The target is a cold shock domain-containing protein from Pseudomonas, and the sequence used here may be only one domain of it. The site is mostly a face of beta strands, where exposed hydrophobic side chains lie among serines and acidic residues.

Target sequence: MVTGTVIFFNGESGLIRPEAGGDDISVSGTEIQGPGDKVLTEGQRVSYEPVLDPISKTLVATKVTPI

The binder is a nanobody, numbered sequentially along its chain, and it starts as: QVQLVETGGGLVQTGGSLRLSCKASGRTDSIYVLGWFRQAPGKERDFVAKIRVGNGRTTYADSVKGRFTISRDNASNMVYLLMNNLKPEDTAVYYCAAIAAIGITPYGTIFKWYWGQGTQVTVSS

Co-folded model of the target and the binder:
Amino acid sequence: MVTGTVIFFNGESGLIRPEAGGDDISVSGTEIQGPGDKVLTEGQRVSYEPVLDPISKTLVATKVTPI
Amino acid sequence: QVQLVETGGGLVQTGGSLRLSCKASGRTDSIYVLGWFRQAPGKERDFVAKIRVGNGRTTYADSVKGRFTISRDNASNMVYLLMNNLKPEDTAVYYCAAIAAIGITPYGTIFKWYWGQGTQVTVSS
């Protein structure tokens, strides 16, 4: 389980700061799990699974769960 | 591809004021957040202030609240940091920063931080 804090979310996508350090990681609203709207709030703590997107060669957050 | 260039740094006495400017160029339509960070000698780069493109919401570090004001001129792609009541502890290299979209994947929009080269602010006793 990897955890982080939401630093930016524009209503569709945003950035998570990993608690363990390293580069900030992008998140889409489509990856948000659980009941309610598919949005995140700045400062919200989440767990996620990092996945390498082979096209952009960038880690992205998947299975993002508020905690 | 966003370029950020800071100006307005300099030497000022305690209690004085400075206004920093940052010009954004390149793909400025991809910018979602503009802000300022600072780095004192031997320290990590610290957050100072940021402003959301679109709604104009501002956020400040506790150490600068009430003294610093971030603002943006959308027409000129300028972001400013008005620094009042400066203290020696504010001495640092100040960096303009941006969060910008760099592409779209099946997992959504990818964002990246962009940084300017920095401008020195020195506050003398």

All structures and outcomes here are predicted by a model, so real binding may differ. Each trial alters the incumbent, the best design so far. Changes always refer to binder residues.

Trial 1 makes Tyr32Phe in CDR1 and Lys50Gly in CDR2, and computed binding goes down. Tyr32 rests against target Phe8 and Asn10, while Lys50 forms a salt bridge with target Glu42 and a hydrogen bond to the backbone of target Ile7. Glycine can supply neither bond, a plausible cost, but the variant's placement is too uncertain to tell.

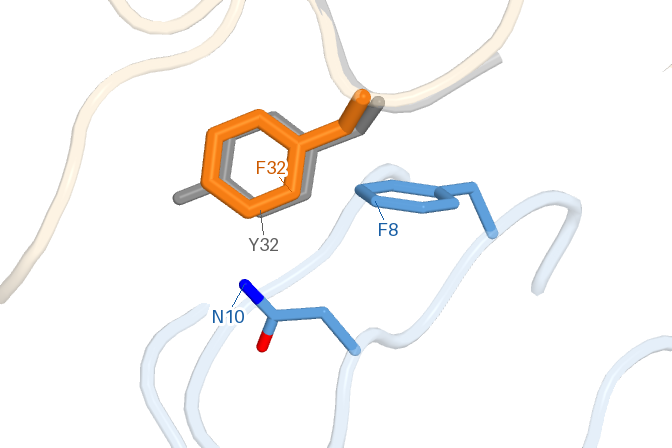
Tyr32Phe beside target Phe8 and Asn10, with the old side chain gray, the new one orange and target residues blue. Dashes in these pictures mark polar contacts in a single prediction; the discussion ignores those that don't recur across predictions.

Trial 2 pairs Tyr32Leu with Val33Ile and gives a predicted loss. Both original residues lean on target Phe8. The replacements are hydrophobic, yet the model cannot place the variant reliably, which suggests that shape matters around this ring.

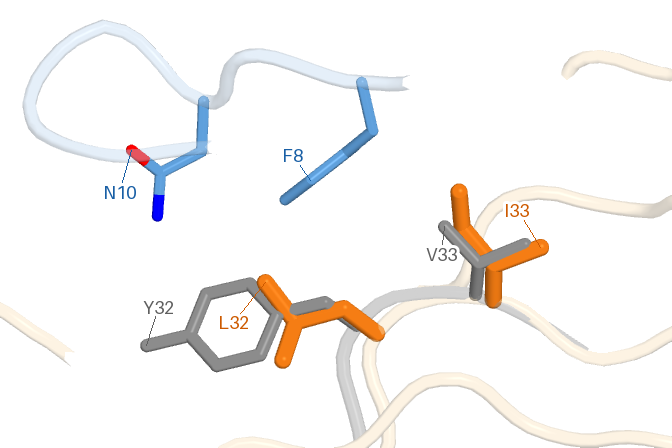
Tyr32Leu and Val33Ile near target Phe8 and Asn10.

In trial 3, Arg52Gln in CDR2 and Tyr107Phe in CDR3 leave predicted affinity about level. Arg52 lies against target Phe8, hydrogen-bonds to the Phe9 backbone and pairs with Glu42; glutamine only grazes the last two. Phe107 keeps target Val60 and trades Thr62 for Glu31 and Ala61. Binder Thr105 gains a hydrogen bond to target Asp53, so gains may offset losses.

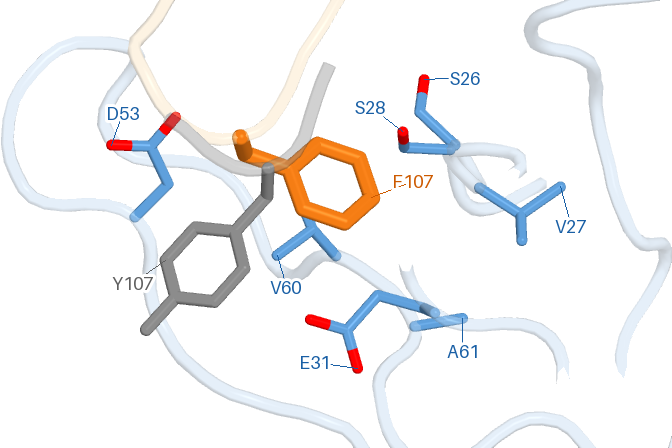
Tyr107Phe among target residues including Glu31, Val60 and Ala61.

Trial 4 tries Arg52Leu and Thr58Ile, both in CDR2, with essentially no change in computed binding. Leucine gives up all of the arginine's contacts, and binder position 58 stays clear of the target either way. Arg52 thus appears less important than its contacts imply.

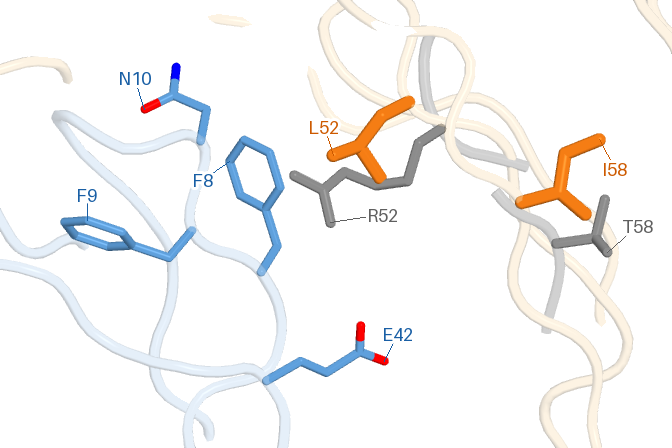
Arg52Leu and Thr58Ile, shown with target Phe8, Phe9, Asn10 and Glu42.

With Ile110Ser and Phe111Tyr in CDR3, trial 5 is a poorer predicted binder. Ile110 makes only glancing contacts, whereas Phe111 lies over target Phe8, Ser13, Gly14 and Leu15, with a backbone hydrogen bond to Ser26. An added hydroxyl could crowd that spot, though no dependable structure emerges to show it.

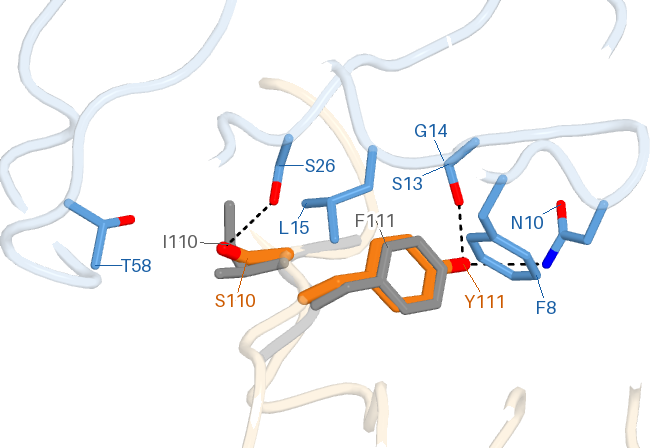
Phe111Tyr and Ile110Ser near target Phe8, Ser13, Leu15, Ser26 and Thr58.

Trial 6 introduces Val33Pro and Gly108Asp, and predicted affinity falls. Val33 touches target Phe8, and Gly108 in CDR3 skims target Ser13 and Ser28. Proline restricts the backbone, while aspartate brings negative charge toward an acidic target. Either might explain why the model finds no settled arrangement.

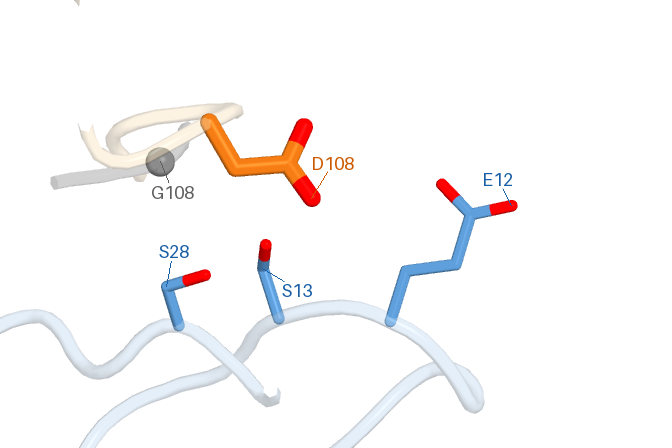
Gly108Asp beside target Glu12, Ser13 and Ser28.

Arg57Tyr and Thr105Asp make up trial 7, a predicted loss. Arg57 in CDR2 has no lasting contact with the target, but Thr105 in CDR3 sits against target Asp53. Repulsion between the aspartates is a reasonable guess, although the variant's position is unresolved.

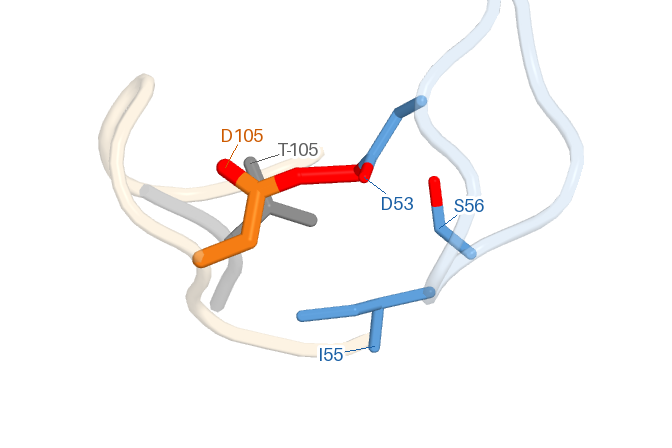
Thr105Asp near target Asp53, Ile55 and Ser56.

Trial 8 combines Ile104Arg and Phe111Ser in CDR3, and computed binding goes up sharply. Ser111 gives up the ring's packing, keeps the backbone bond to target Ser26 and adds a hydrogen bond to Ser13. Arg104 brushes target Glu12, which the isoleucine did not reach. Binder Thr109 now bonds to Glu12 too, and Tyr107 meets target Val51. The smaller residue may let the loop seat better, with arginine adding favorable charge. This design becomes the incumbent.

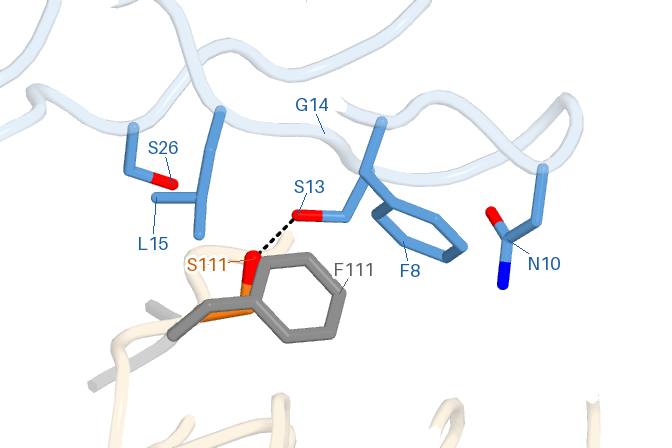
Phe111Ser among target Phe8, Ser13, Gly14, Leu15 and Ser26.

Trial 9, with Tyr32Arg and Ile110Phe, brings a large predicted loss. In the incumbent, Tyr32 contacts target Phe8 and Ile110 nestles against target Ser26, Thr58 and Val60. Removing one ring may weaken packing and adding the other may overfill a tight space, but the modelled complex is too doubtful to distinguish these.

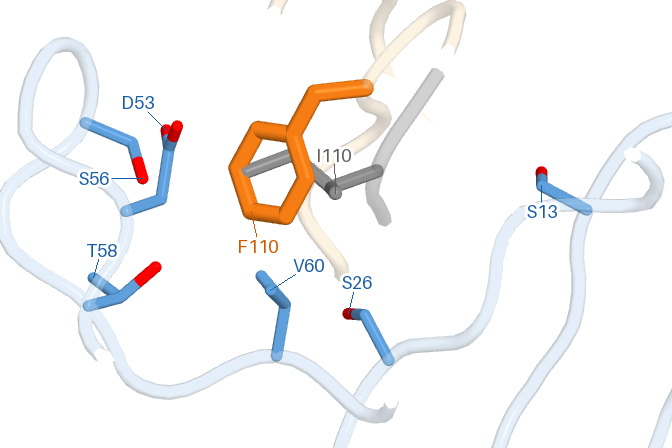
Ile110Phe near target Ser26, Thr58 and Val60.

In trial 10, Gly108Ser and Trp113Ile send predicted affinity steeply down, leaving no reliable placement. Trp113 in CDR3 covers target Ile7 and Leu15 and hydrogen-bonds to Asp24. Isoleucine has neither that breadth nor a side-chain hydrogen-bond donor. Serine may also be awkward where Gly108 passes target Ser28 and Thr30.

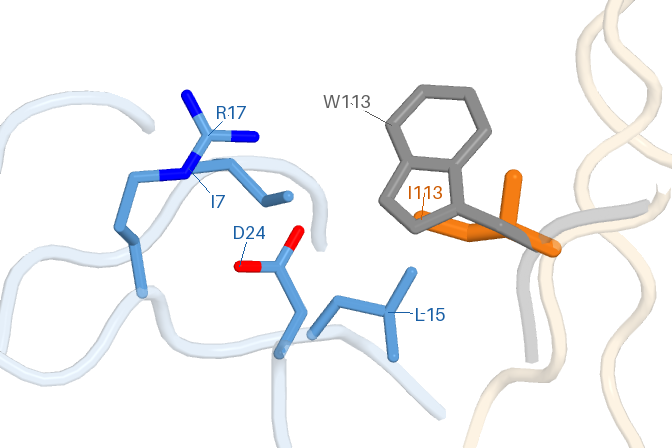
Trp113Ile, overlaid on the incumbent's pose, with target Ile7, Leu15, Arg17 and Asp24.

Trial 11 makes Arg52Tyr and Ser111Phe, yielding a far poorer predicted binder. Tyr52 still touches target Phe8 and hydrogen-bonds to Glu42. Phe111 regains its old packing, but the serine's bond to target Ser13 disappears, as do binder Thr109's contacts with target Glu12 and Tyr107's with target Val51. Since earlier replacements of Arg52 were tolerated, the returning phenylalanine is the likelier cause.

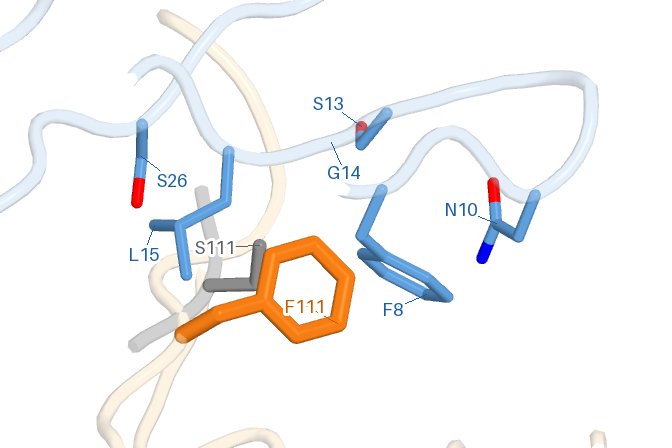
Ser111Phe against target Phe8, Ser13, Gly14 and Leu15.

Tyr107Gln and Trp113Phe follow in trial 12, and computed binding drops a long way. Tyr107 spreads across target Glu31, Val51, Val60 and Thr62, a surface that glutamine would probably cover less well. Phe113 remains aromatic but cannot donate a hydrogen bond to target Asp24. The variant's own contacts are uncertain.

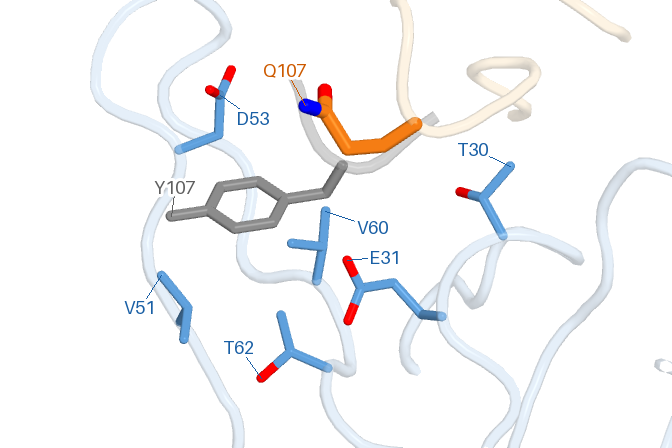
Tyr107Gln, overlaid on the incumbent's pose, near target Glu31, Val51, Val60 and Thr62.

Trial 13 joins Arg52Tyr to Trp113Val, for a heavy predicted loss and no trustworthy structure. Valine is probably too short to span target Ile7, Leu15 and Asp24 as tryptophan does. Tyrosine also removes the salt bridge to target Glu42, so the cost cannot be assigned to one change.

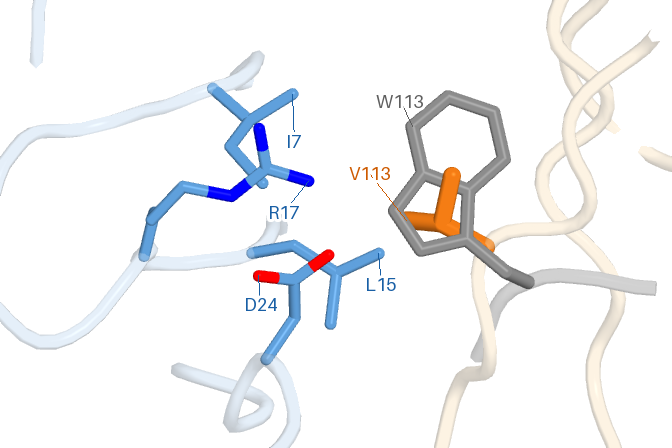
Trp113Val with target Ile7, Leu15, Arg17 and Asp24.

For trial 14 the changes are Thr105Glu and Ser111Asp, and predicted affinity falls greatly. Glutamate would face target Asp53, while aspartate would put a charge where serine bonds to target Ser13, close to hydrophobic Phe8 and Leu15. Both look unfavorable, though the model does not settle on a complex.

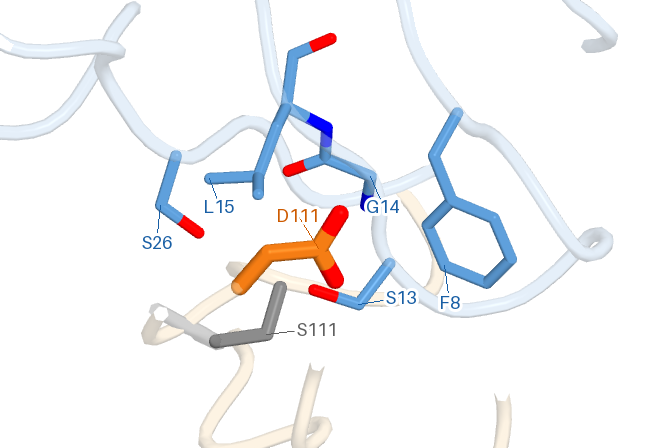
Ser111Asp, overlaid on the incumbent's pose, near target Phe8, Ser13, Leu15 and Ser26.

Trial 15 tests Val33Met and Thr109Asp and is a much poorer predicted binder. Thr109 hydrogen-bonds to target Glu12, and its backbone bonds to Ser13 and Ser28. Aspartate there would likely repel Glu12, and methionine may not fit against target Phe8 as valine does. The variant cannot be placed well enough to check.

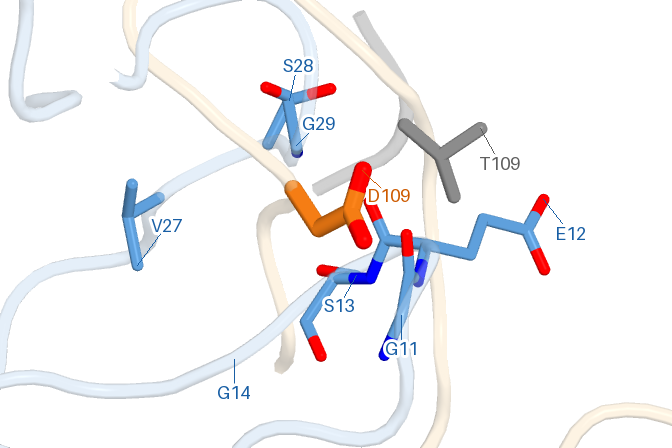
Thr109Asp, overlaid on the incumbent's pose, near target Glu12, Ser13 and Ser28.

In trial 16, Pro106Arg and Thr109Ile in CDR3 give a predicted gain. Arg106, like the proline, only brushes target Asp53. Ile109 still rests on target Glu12 and Ser13 and keeps the backbone bond to Ser13, but loses the bonds to Glu12 and Ser28. These contacts do not explain the gain, though extra positive charge may help. Both changes enter the incumbent.

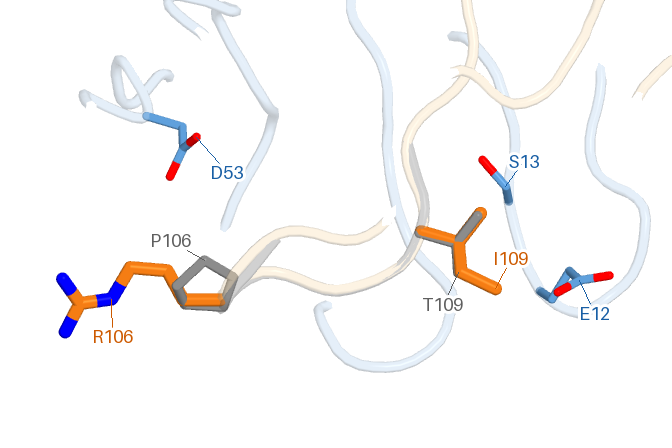
Thr109Ile and Pro106Arg beside target Glu12, Ser13 and Asp53.

Trial 17 makes Arg52Asp and Ser111Phe, and computed binding goes far down. Asp52 puts a negative charge near target Glu42, where there was a salt bridge. Phe111 again replaces the hydrogen bond to target Ser13 with packing, and binder Tyr107 loses hold of target Thr30 and Val51. A new salt bridge from binder Arg104 to target Glu12 apparently cannot compensate.

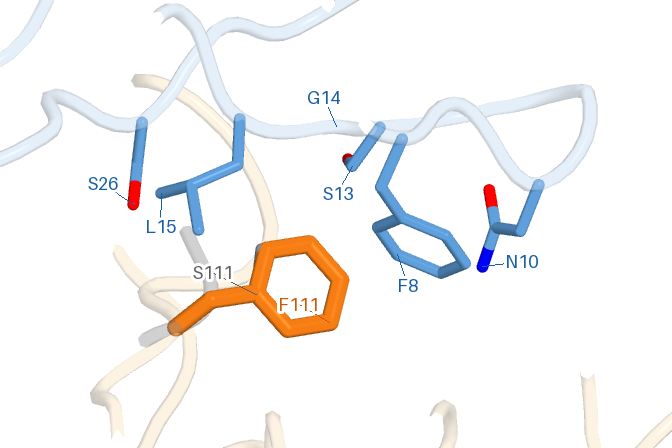
Ser111Phe with target Phe8, Ser13, Leu15 and Ser26.

Trial 18 pairs Asp29Glu in CDR1 with Ile110Ala in CDR3, and predicted affinity rises. Binder position 29 makes no consistent target contact before or after. Alanine exchanges isoleucine's packing against target Ser26, Thr58 and Val60 for light contact. Meanwhile binder Ser111 gains a hydrogen bond to the backbone of target Gly14, and the backbone of binder Arg106 bonds to target Asp53. Less bulk may let the loop settle closer. Both changes are kept.

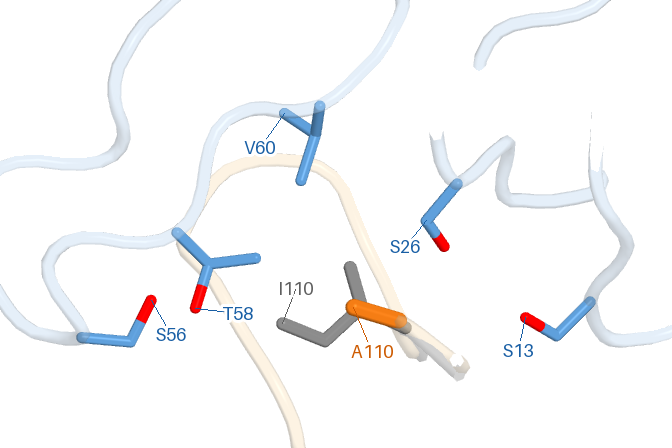
Ile110Ala near target Ser13, Ser26, Thr58 and Val60.

That design is the best overall, a far better predicted binder than the start, with a confidently modelled interface. It carries Asp29Glu, Ile104Arg, Pro106Arg, Thr109Ile, Ile110Ala and Phe111Ser.

Final sequence: QVQLVETGGGLVQTGGSLRLSCKASGRTESIYVLGWFRQAPGKERDFVAKIRVGNGRTTYADSVKGRFTISRDNASNMVYLLMNNLKPEDTAVYYCAAIAAIGRTRYGIASKWYWGQGTQVTVSS

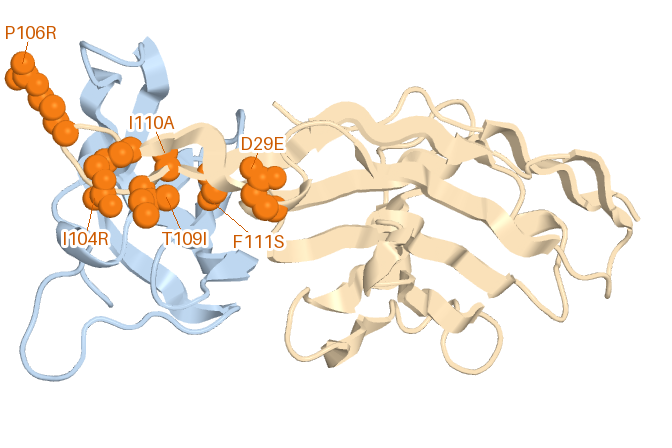
The final complex, with the target pale blue, the binder pale orange and side chains that differ from the start as orange spheres.

Because every trial makes two changes, the lessons for single positions are inferences. The predictions favor hydrophobic cover for the target's exposed patches: binder Tyr32, Val33 and Ile99 around target Phe8, an aromatic ring at binder 107 over target Val51 and Val60, and binder Trp113 across target Ile7 and Leu15, bonding to Asp24. Between the last two anchors they favor a compact CDR3, with Gly108, uncharged Ile109, small Ala110 and small, polar Ser111 allowing hydrogen bonds to target Ser13, Gly14, Ser26 and Ser28.

Positive charge appears to suit binder positions 50, 104 and 106, near target Glu42, Glu12 and Asp53 respectively, while position 52 can do without it. The predictions argue against shrinking Trp113, putting rings at binder 110 or 111, or adding acidic side chains at binder 52, 105, 108, 109 or 111, where they would face this acidic target.